User: An arginine on a helix sits amid the site this nanobody faces on the DUF5615 family PIN-like protein from a Flavobacteriales bacterium.

Target: MSFLIDHNLSPRLVDHLGDRYPGTVHTRDLGFERSPDMEVWRHAAAQGHHILTKDTDFEQLSMLHGAPPKVVWLRVGNASTQAVITLLDRHQQEIADLLEDEERSLLALSY

Starting binder: QVQLVESGGGLVQAGGSLRLSCAASRSVSSIYAMGWYRQAPGKQRELVADIFGNGITYYADSVKGRFTIARDNAKNTAYLQMNSLKPEDTAVYYCNALINDGGIQQLWGQGTQVTVSS

Predicted complex (target, then binder):
């Protein structure tokens, strides 16, 4: 299981998440940085990625369509990359629970 | 081994219409999405239209209002009605399906040429 990290989060998250979630990529790595959200969504589903984002558009897609893909939605404003890392590490079990639950599609995280 | 069977392409003058069909070769547990991508020579493949298992549709901005996607769940078939065709719609159109058949699988059709002459 791997993540696709949305364009409004730092590509440096690939290094942090890649150890736990091998195959994690950023939209920049795929050339999707300016792609419409639906194309990113469809790609994530097809490749078995789950989406990590701050964007309400992916939360809305998840609410309308469900998994796949699953969405981890960060409800954090202009948080630093380190703050995002700390938040993800703090919620590792909640993320794992989402990924194992066939009936859940969305996890919202905040401080 | 589910396969996608495509039909309906061809040559048409600008302003004309075509209807593409895409059928799964057998029933599957679920179809999360069916849709069409297109690829013009020298360009990247782009998502044109999609219909999800819950009936919600997506259209690329370039085709909104001209193309309509629909699905017949009893036949595991999607249809793309393409109206008001323009020369820039000329491409190979590939059906794509995201299904559950012992796991999530992506399927591609062989492609259907659509050529719109001015």
């Amino acid at each position: 299981m791997s993540f696709l990290i949305d364009h409004n989060l730092s590509p440096r998250l690939v290094d942090h998440l890649g150890d736990r979630y091998p195959g994690t990529v950023h939209t920049r790595d795929l050339g999707f940085e300016r792609s419409p959200d639906m194309e990113v969504w469809r790609h994530a589903a097809a490749q078995g990625h789950h989406i990590l984002t701050k964007d309400t558009d992916f939360e809305q897609l998840s609410m309308l369509h469900g998994a796949p893909p699953k969405v981890v939605w960060l409800r954090v404003g202009n948080a630093s990359t380190q703050a995002v890392i700390t938040l993800l590490d703090r919620h590792q079990q909640e993320i794992a629970d989402l990924l194992e639950d066939e009936e859940r599609s969305l996890l919202a995280l905040s401080y | 081994q589910v396969q996608l069977v495509e039909s309906g392409g061809g040559l048409v003058q600008a302003g004309g219409s075509l209807r593409l069909s895409c059928a799964a070769s057998r029933s599957v547990s679920s179809i999360y999405a069916m849709g069409w991508y297109r690829q013009a020579p020298g360009k990247q493949r782009e998502l044109v239209a999609d219909i999800f298992g819950n009936g919600i549709t997506y259209y690329a901005d370039s085709v909104k209002g001209r193309f309509t996607i629909a699905r017949d769940n009893a036949k595991n078939t999607a249809y793309l009605q393409m109206n008001s065709l323009k020369p820039e719609d000329t491409a190979v159109y590939y059906c794509n399906a995201l299904i559950n058949d012992g796991g999530i699988q992506q399927l591609w059709g062989q492609g259907t040429q659509v050529t719109v002459s001015s």

What surrounds that arginine?

Model: Numbering sequentially along each chain, it is target Arg42, accompanied by Met38, Trp41, Ala46, Leu64, His65 and the loop residue Pro68. Every structure and binding outcome here is predicted rather than measured. Each variant mutates the best binder so far, the parent sequence, and is compared with it.

User: Binder Tyr32, Asn96 and Leu98 meet target Pro68, Arg42 and Ala46, respectively. What do Y32V, N96R and L98N do?

Model: Predicted affinity is far lower, with no reliable pose. Arginine may repel target Arg42, though the mutations' effects cannot be separated.

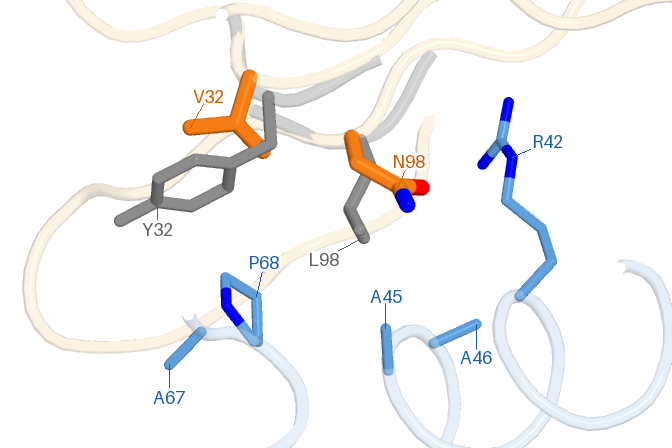
Y32V and L98N overlaid on the parent pose near target Ala46 and Pro68, with old side chains gray, new ones orange and target residues blue. Only one of the repeated predictions is pictured each time, with dashes for its possible hydrogen bonds; only those that persist from model to model count as bonds in the text.

User: And G35E, F52V and N54D? Binder Gly35 grazes target Arg42, Phe52 lies against target Met38, Trp41 and His65, and Asn54 hydrogen-bonds to target Leu64's backbone.

Model: This variant comes out far behind in the prediction, its placement unresolved. Valine probably covers too little of that largely nonpolar patch.

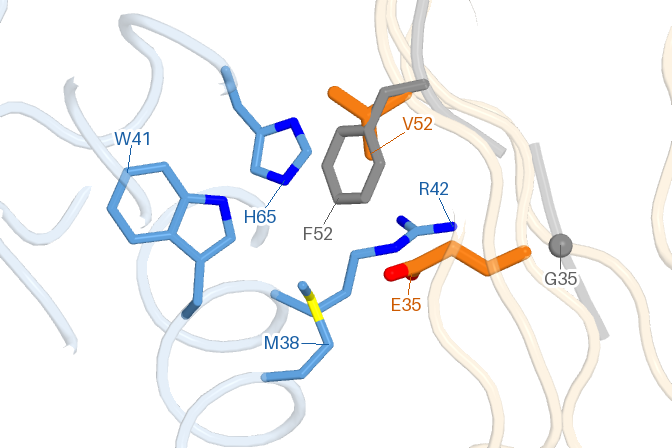
F52V and G35E overlaid near target Met38, Trp41 and Arg42.

User: What about F52L and N54G at those CDR2 contacts, plus L98Y beside target Ala46?

Model: They are predicted to impair binding, and no clear pose emerges. Leucine stays hydrophobic but lacks phenylalanine's flat face, while tyrosine may crowd the target helix.

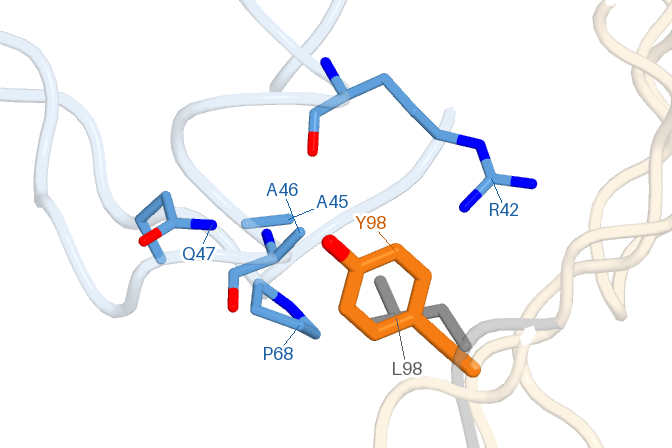
L98Y overlaid near target Arg42 and Ala46.

User: How do Y32L, G35R and L98I fare, where the old residues meet target Pro68, Arg42 and Ala46?

Model: They are predicted to be very harmful. The new contacts are uncertain, but replacing glycine with arginine could force bulk and positive charge against target Arg42.

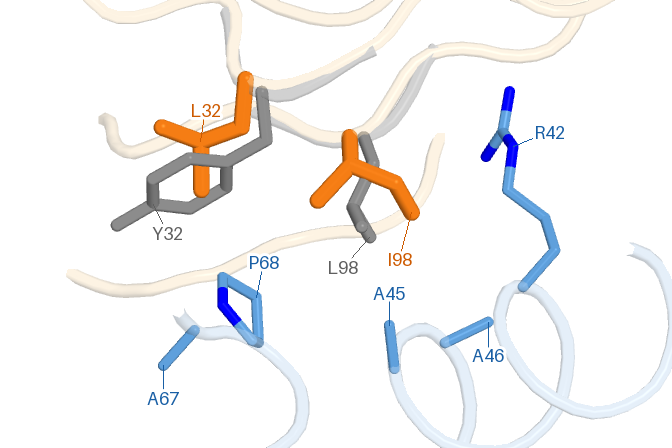
Y32L and L98I overlaid near target Ala46 and Pro68.

User: Binder Asp50 forms a salt bridge with target Arg42, and Asn96 hydrogen-bonds to it. What of D50N and N96L, with L98Y by target Ala46?

Model: Predicted affinity is much lower, without a dependable pose. The arginine plausibly misses both its countercharge and a polar partner.

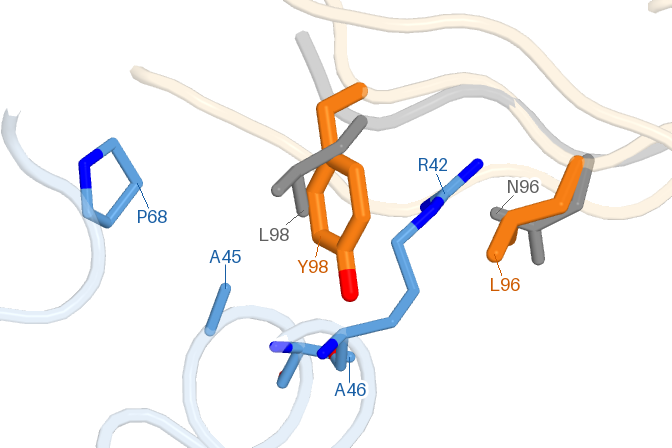
L98Y and N96L overlaid near target Arg42 and Ala46.

User: Binder Phe52 and Tyr58 both rest on target Met38. What happens with F52R and Y58M?

Model: The pair falls far behind in the prediction. Its geometry is doubtful, but methionine often packs well against aromatic rings, and both are gone.

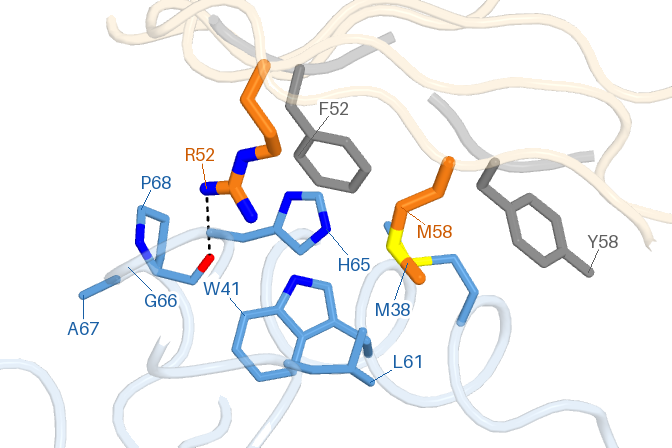
F52R and Y58M near target Met38, Trp41 and His65.

User: And G35Q, near target Arg42, with F52S, replacing the ring on target Met38, Trp41 and His65?

Model: The combination is predicted to be harmful and has no settled pose. Small, polar serine probably leaves that patch uncovered.

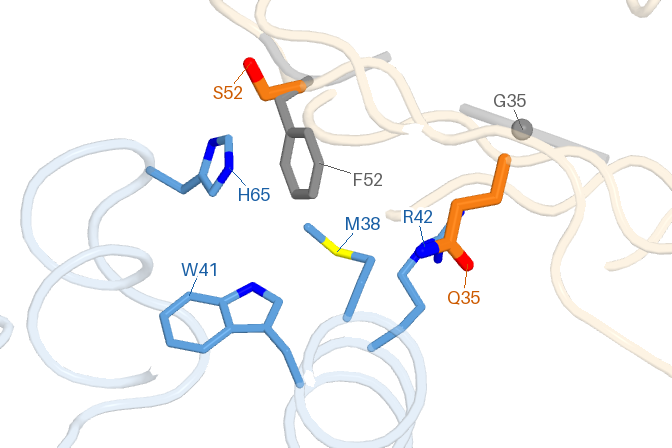
F52S and G35Q overlaid near target Met38, Arg42 and His65.

User: F52D, Y58L and N96P change both rings on target Met38 and a partner of target Arg42. What follows?

Model: Predicted affinity is far lower, and the docking is unclear. Burying aspartate is costly, and proline may distort the strand entering CDR3.

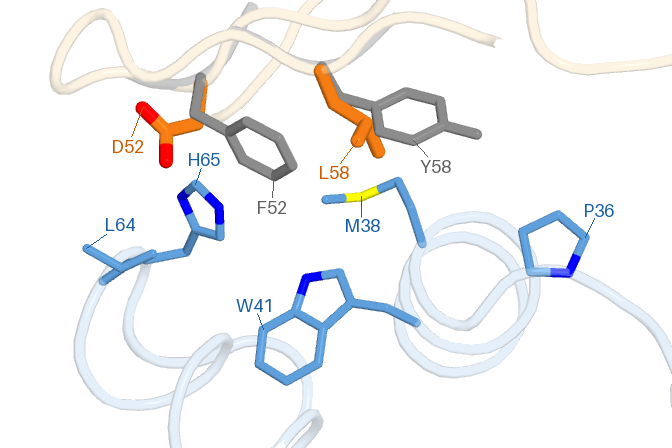
F52D and Y58L overlaid near target Met38 and His65.

User: What about S30N and I56L? Binder Ser30 has no lasting contact, while Ile56 touches target Leu64 and His65.

Model: This variant comes out ahead in the prediction and becomes the parent sequence. Leu56 keeps both contacts. In the binder's framework, Leu47 gains packing against target Met38, and Glu46 no longer sits close to target Glu39. A small shift may improve fit and ease repulsion, though neither mutation can be credited alone.

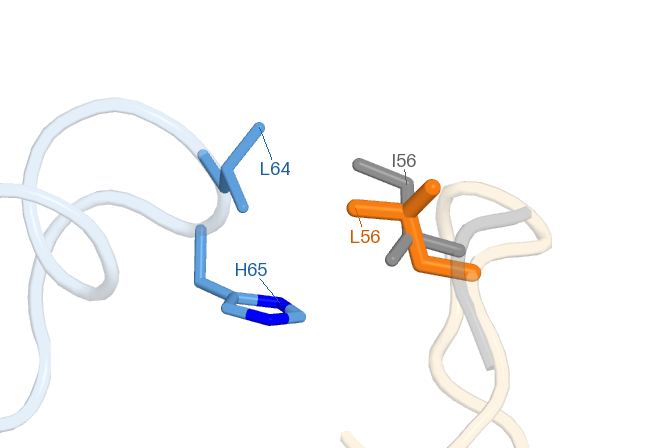
I56L beside target Leu64 and His65.

User: Binder Asp50 pairs with target Arg42, and Leu98 now touches target Arg42 and Ala46. How about D50S and L98K?

Model: They are predicted to impair binding severely, leaving no trustworthy pose. Removing a negative charge and adding a positive one likely makes the surroundings hostile to the arginine.

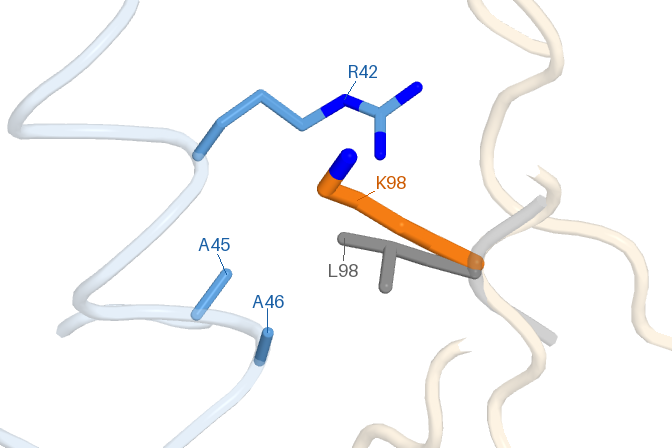
L98K overlaid near target Arg42 and Ala46.

User: Binder Tyr32 now hydrogen-bonds to target Trp41 and the Pro68 backbone, and Ile104 leans on that proline. What do Y32W and I104Y do, with D50Y at the salt bridge?

Model: The prediction puts them far behind, with uncertain contacts. Three larger side chains may overcrowd the interface, and tyrosine cannot supply aspartate's charge.

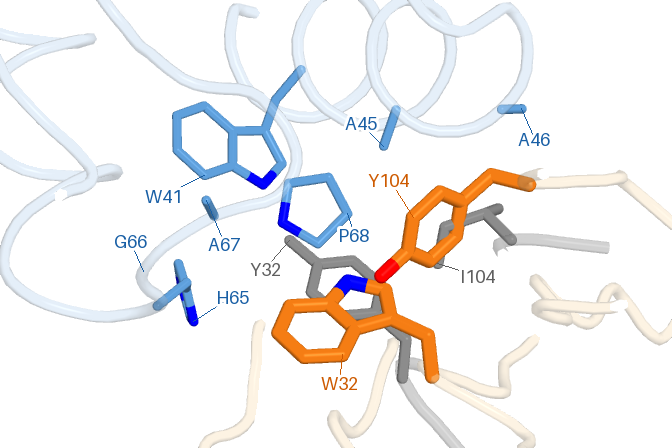
Y32W and I104Y near target Trp41, Ala45 and Pro68.

User: And Y32K, at those same hydrogen bonds, with G35W, where glycine brushes target Arg42?

Model: Together they are predicted to be strongly harmful. No convincing pose appears, but lysine presumably cannot reproduce tyrosine's contacts, and tryptophan may not fit.

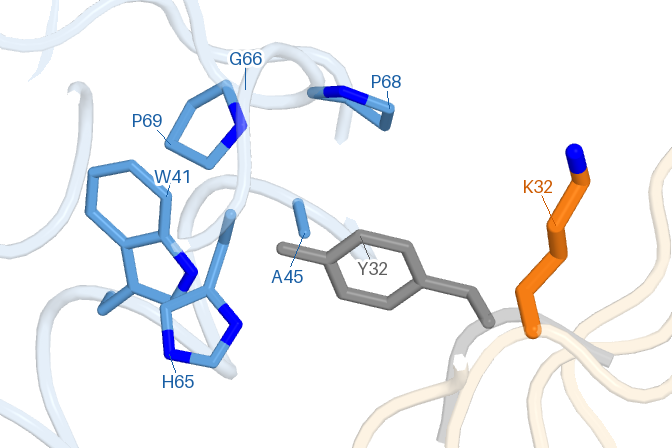
Y32K overlaid near target Trp41 and Pro68.

User: N54G, N96S and I104V trim residues touching target Leu64, Arg42 and Pro68. What results?

Model: Predicted affinity is much lower, and placement is unreliable. The shorter side chains may fail to reach their partners.

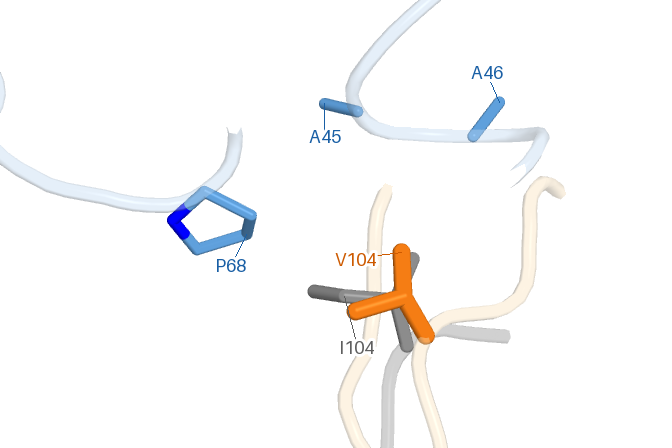
I104V overlaid near target Ala45, Ala46 and Pro68.

User: How about V28I, A33S and N100Y? Binder Ala33 only skims target Arg42, and the others lack steady contacts.

Model: These are predicted to improve binding, and all three enter the parent sequence. Binder Ser33 and framework Tyr37 now hydrogen-bond to target Arg42, and binder Leu47 packs against it. Tyr32 reaches target Ala45 and Tyr100 grazes target Pro68, while Asn54 loses its bond to target Leu64. Fuller enclosure of the arginine may explain the gain, although A33S is not tested alone.

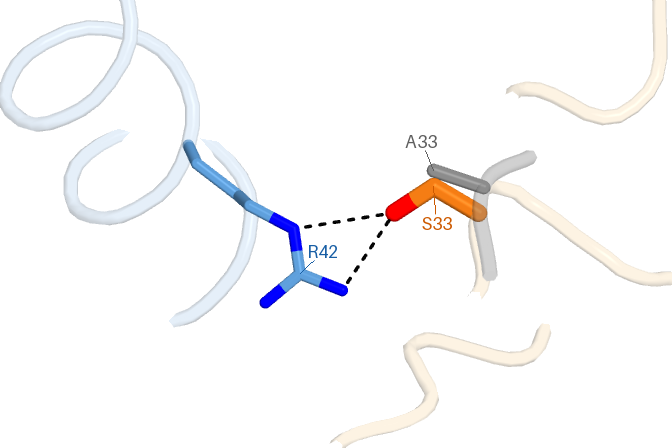
A33S beside target Arg42.

User: What of Y32V, G35Q and Y58E? Binder Tyr32 meets target Trp41, Ala45 and Pro68, Gly35 borders target Arg42, and Tyr58 covers target Met38.

Model: The variant lands far behind in the prediction, without a clear pose. Losing aromatic packing on both flanks is a plausible cause.

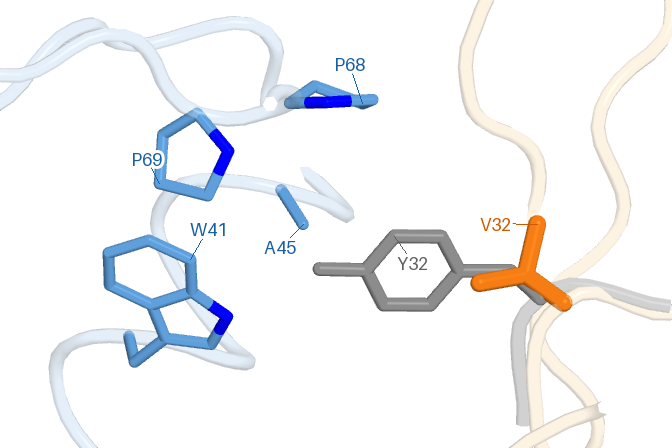
Y32V overlaid near target Trp41, Ala45 and Pro68.

User: And Y58M, L98F and I104L? Binder Tyr58 touches target Met38, Leu98 target Arg42 and Ala46, and Ile104 target Ala45 and Pro68.

Model: They are predicted to be very harmful, and the contacts are unresolved. All three replacements are hydrophobic, which suggests that shape matters too.

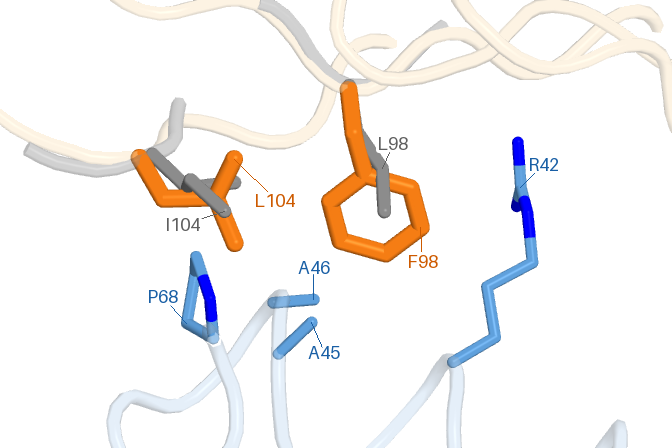
I104L and L98F overlaid near target Arg42, Ala46 and Pro68.

User: What about M34V, Y100R and D101R? Binder Met34 brushes target Arg42, Tyr100 brushes target Pro68, and Asp101 has no stable contact.

Model: Predicted affinity is higher, so these carry forward. Val34 still only grazes target Arg42, Arg100 lightly touches target His65, Ala67 and Pro68, and Arg101 has no steady partner. Such faint contacts do not explain the gain.

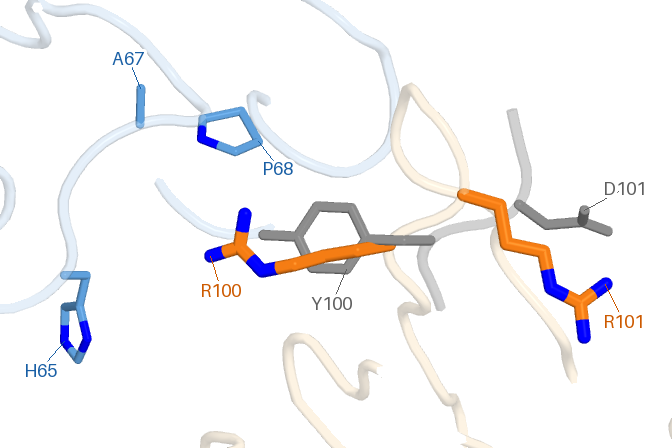
Y100R and D101R with target His65, Ala67 and Pro68.

User: Which design is best overall?

Model: That variant, carrying V28I, S30N, A33S, M34V, I56L, N100R and D101R relative to the start. It comes out far ahead of the starting binder in the prediction, with a confidently modelled interface.

Final binder: QVQLVESGGGLVQAGGSLRLSCAASRSISNIYSVGWYRQAPGKQRELVADIFGNGLTYYADSVKGRFTIARDNAKNTAYLQMNSLKPEDTAVYYCNALIRRGGIQQLWGQGTQVTVSS

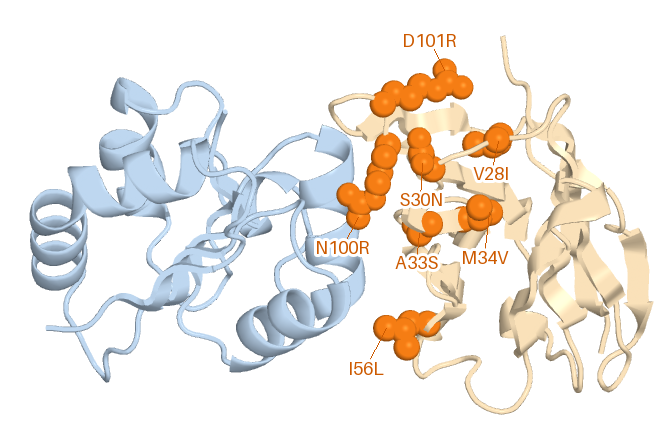
The final complex, with the target pale blue, the binder pale orange and side chains that differ from the start as orange spheres.

User: What does this target want from a binder?

Model: The predictions favor enclosing target Arg42 with a negative charge at binder Asp50, hydrogen-bonding partners at Ser33, Tyr37 and Asn96, and aliphatic packing from Leu47 and Leu98. On one flank, they favor aromatic Phe52 and Tyr58 against target Met38, with Phe52 and Leu56 against target His65. On the other, binder Tyr32 and Ile104 cover target Ala45 and Pro68, with the tyrosine adding hydrogen bonds.

They disfavor variants that remove the salt bridge, put positive charge at binder positions 35, 96 or 98, enlarge Gly35, or replace the rings at 32, 52 or 58. Because mutations always come in groups, these preferences are inferences. The predicted gains come from keeping that core and adjusting its edges.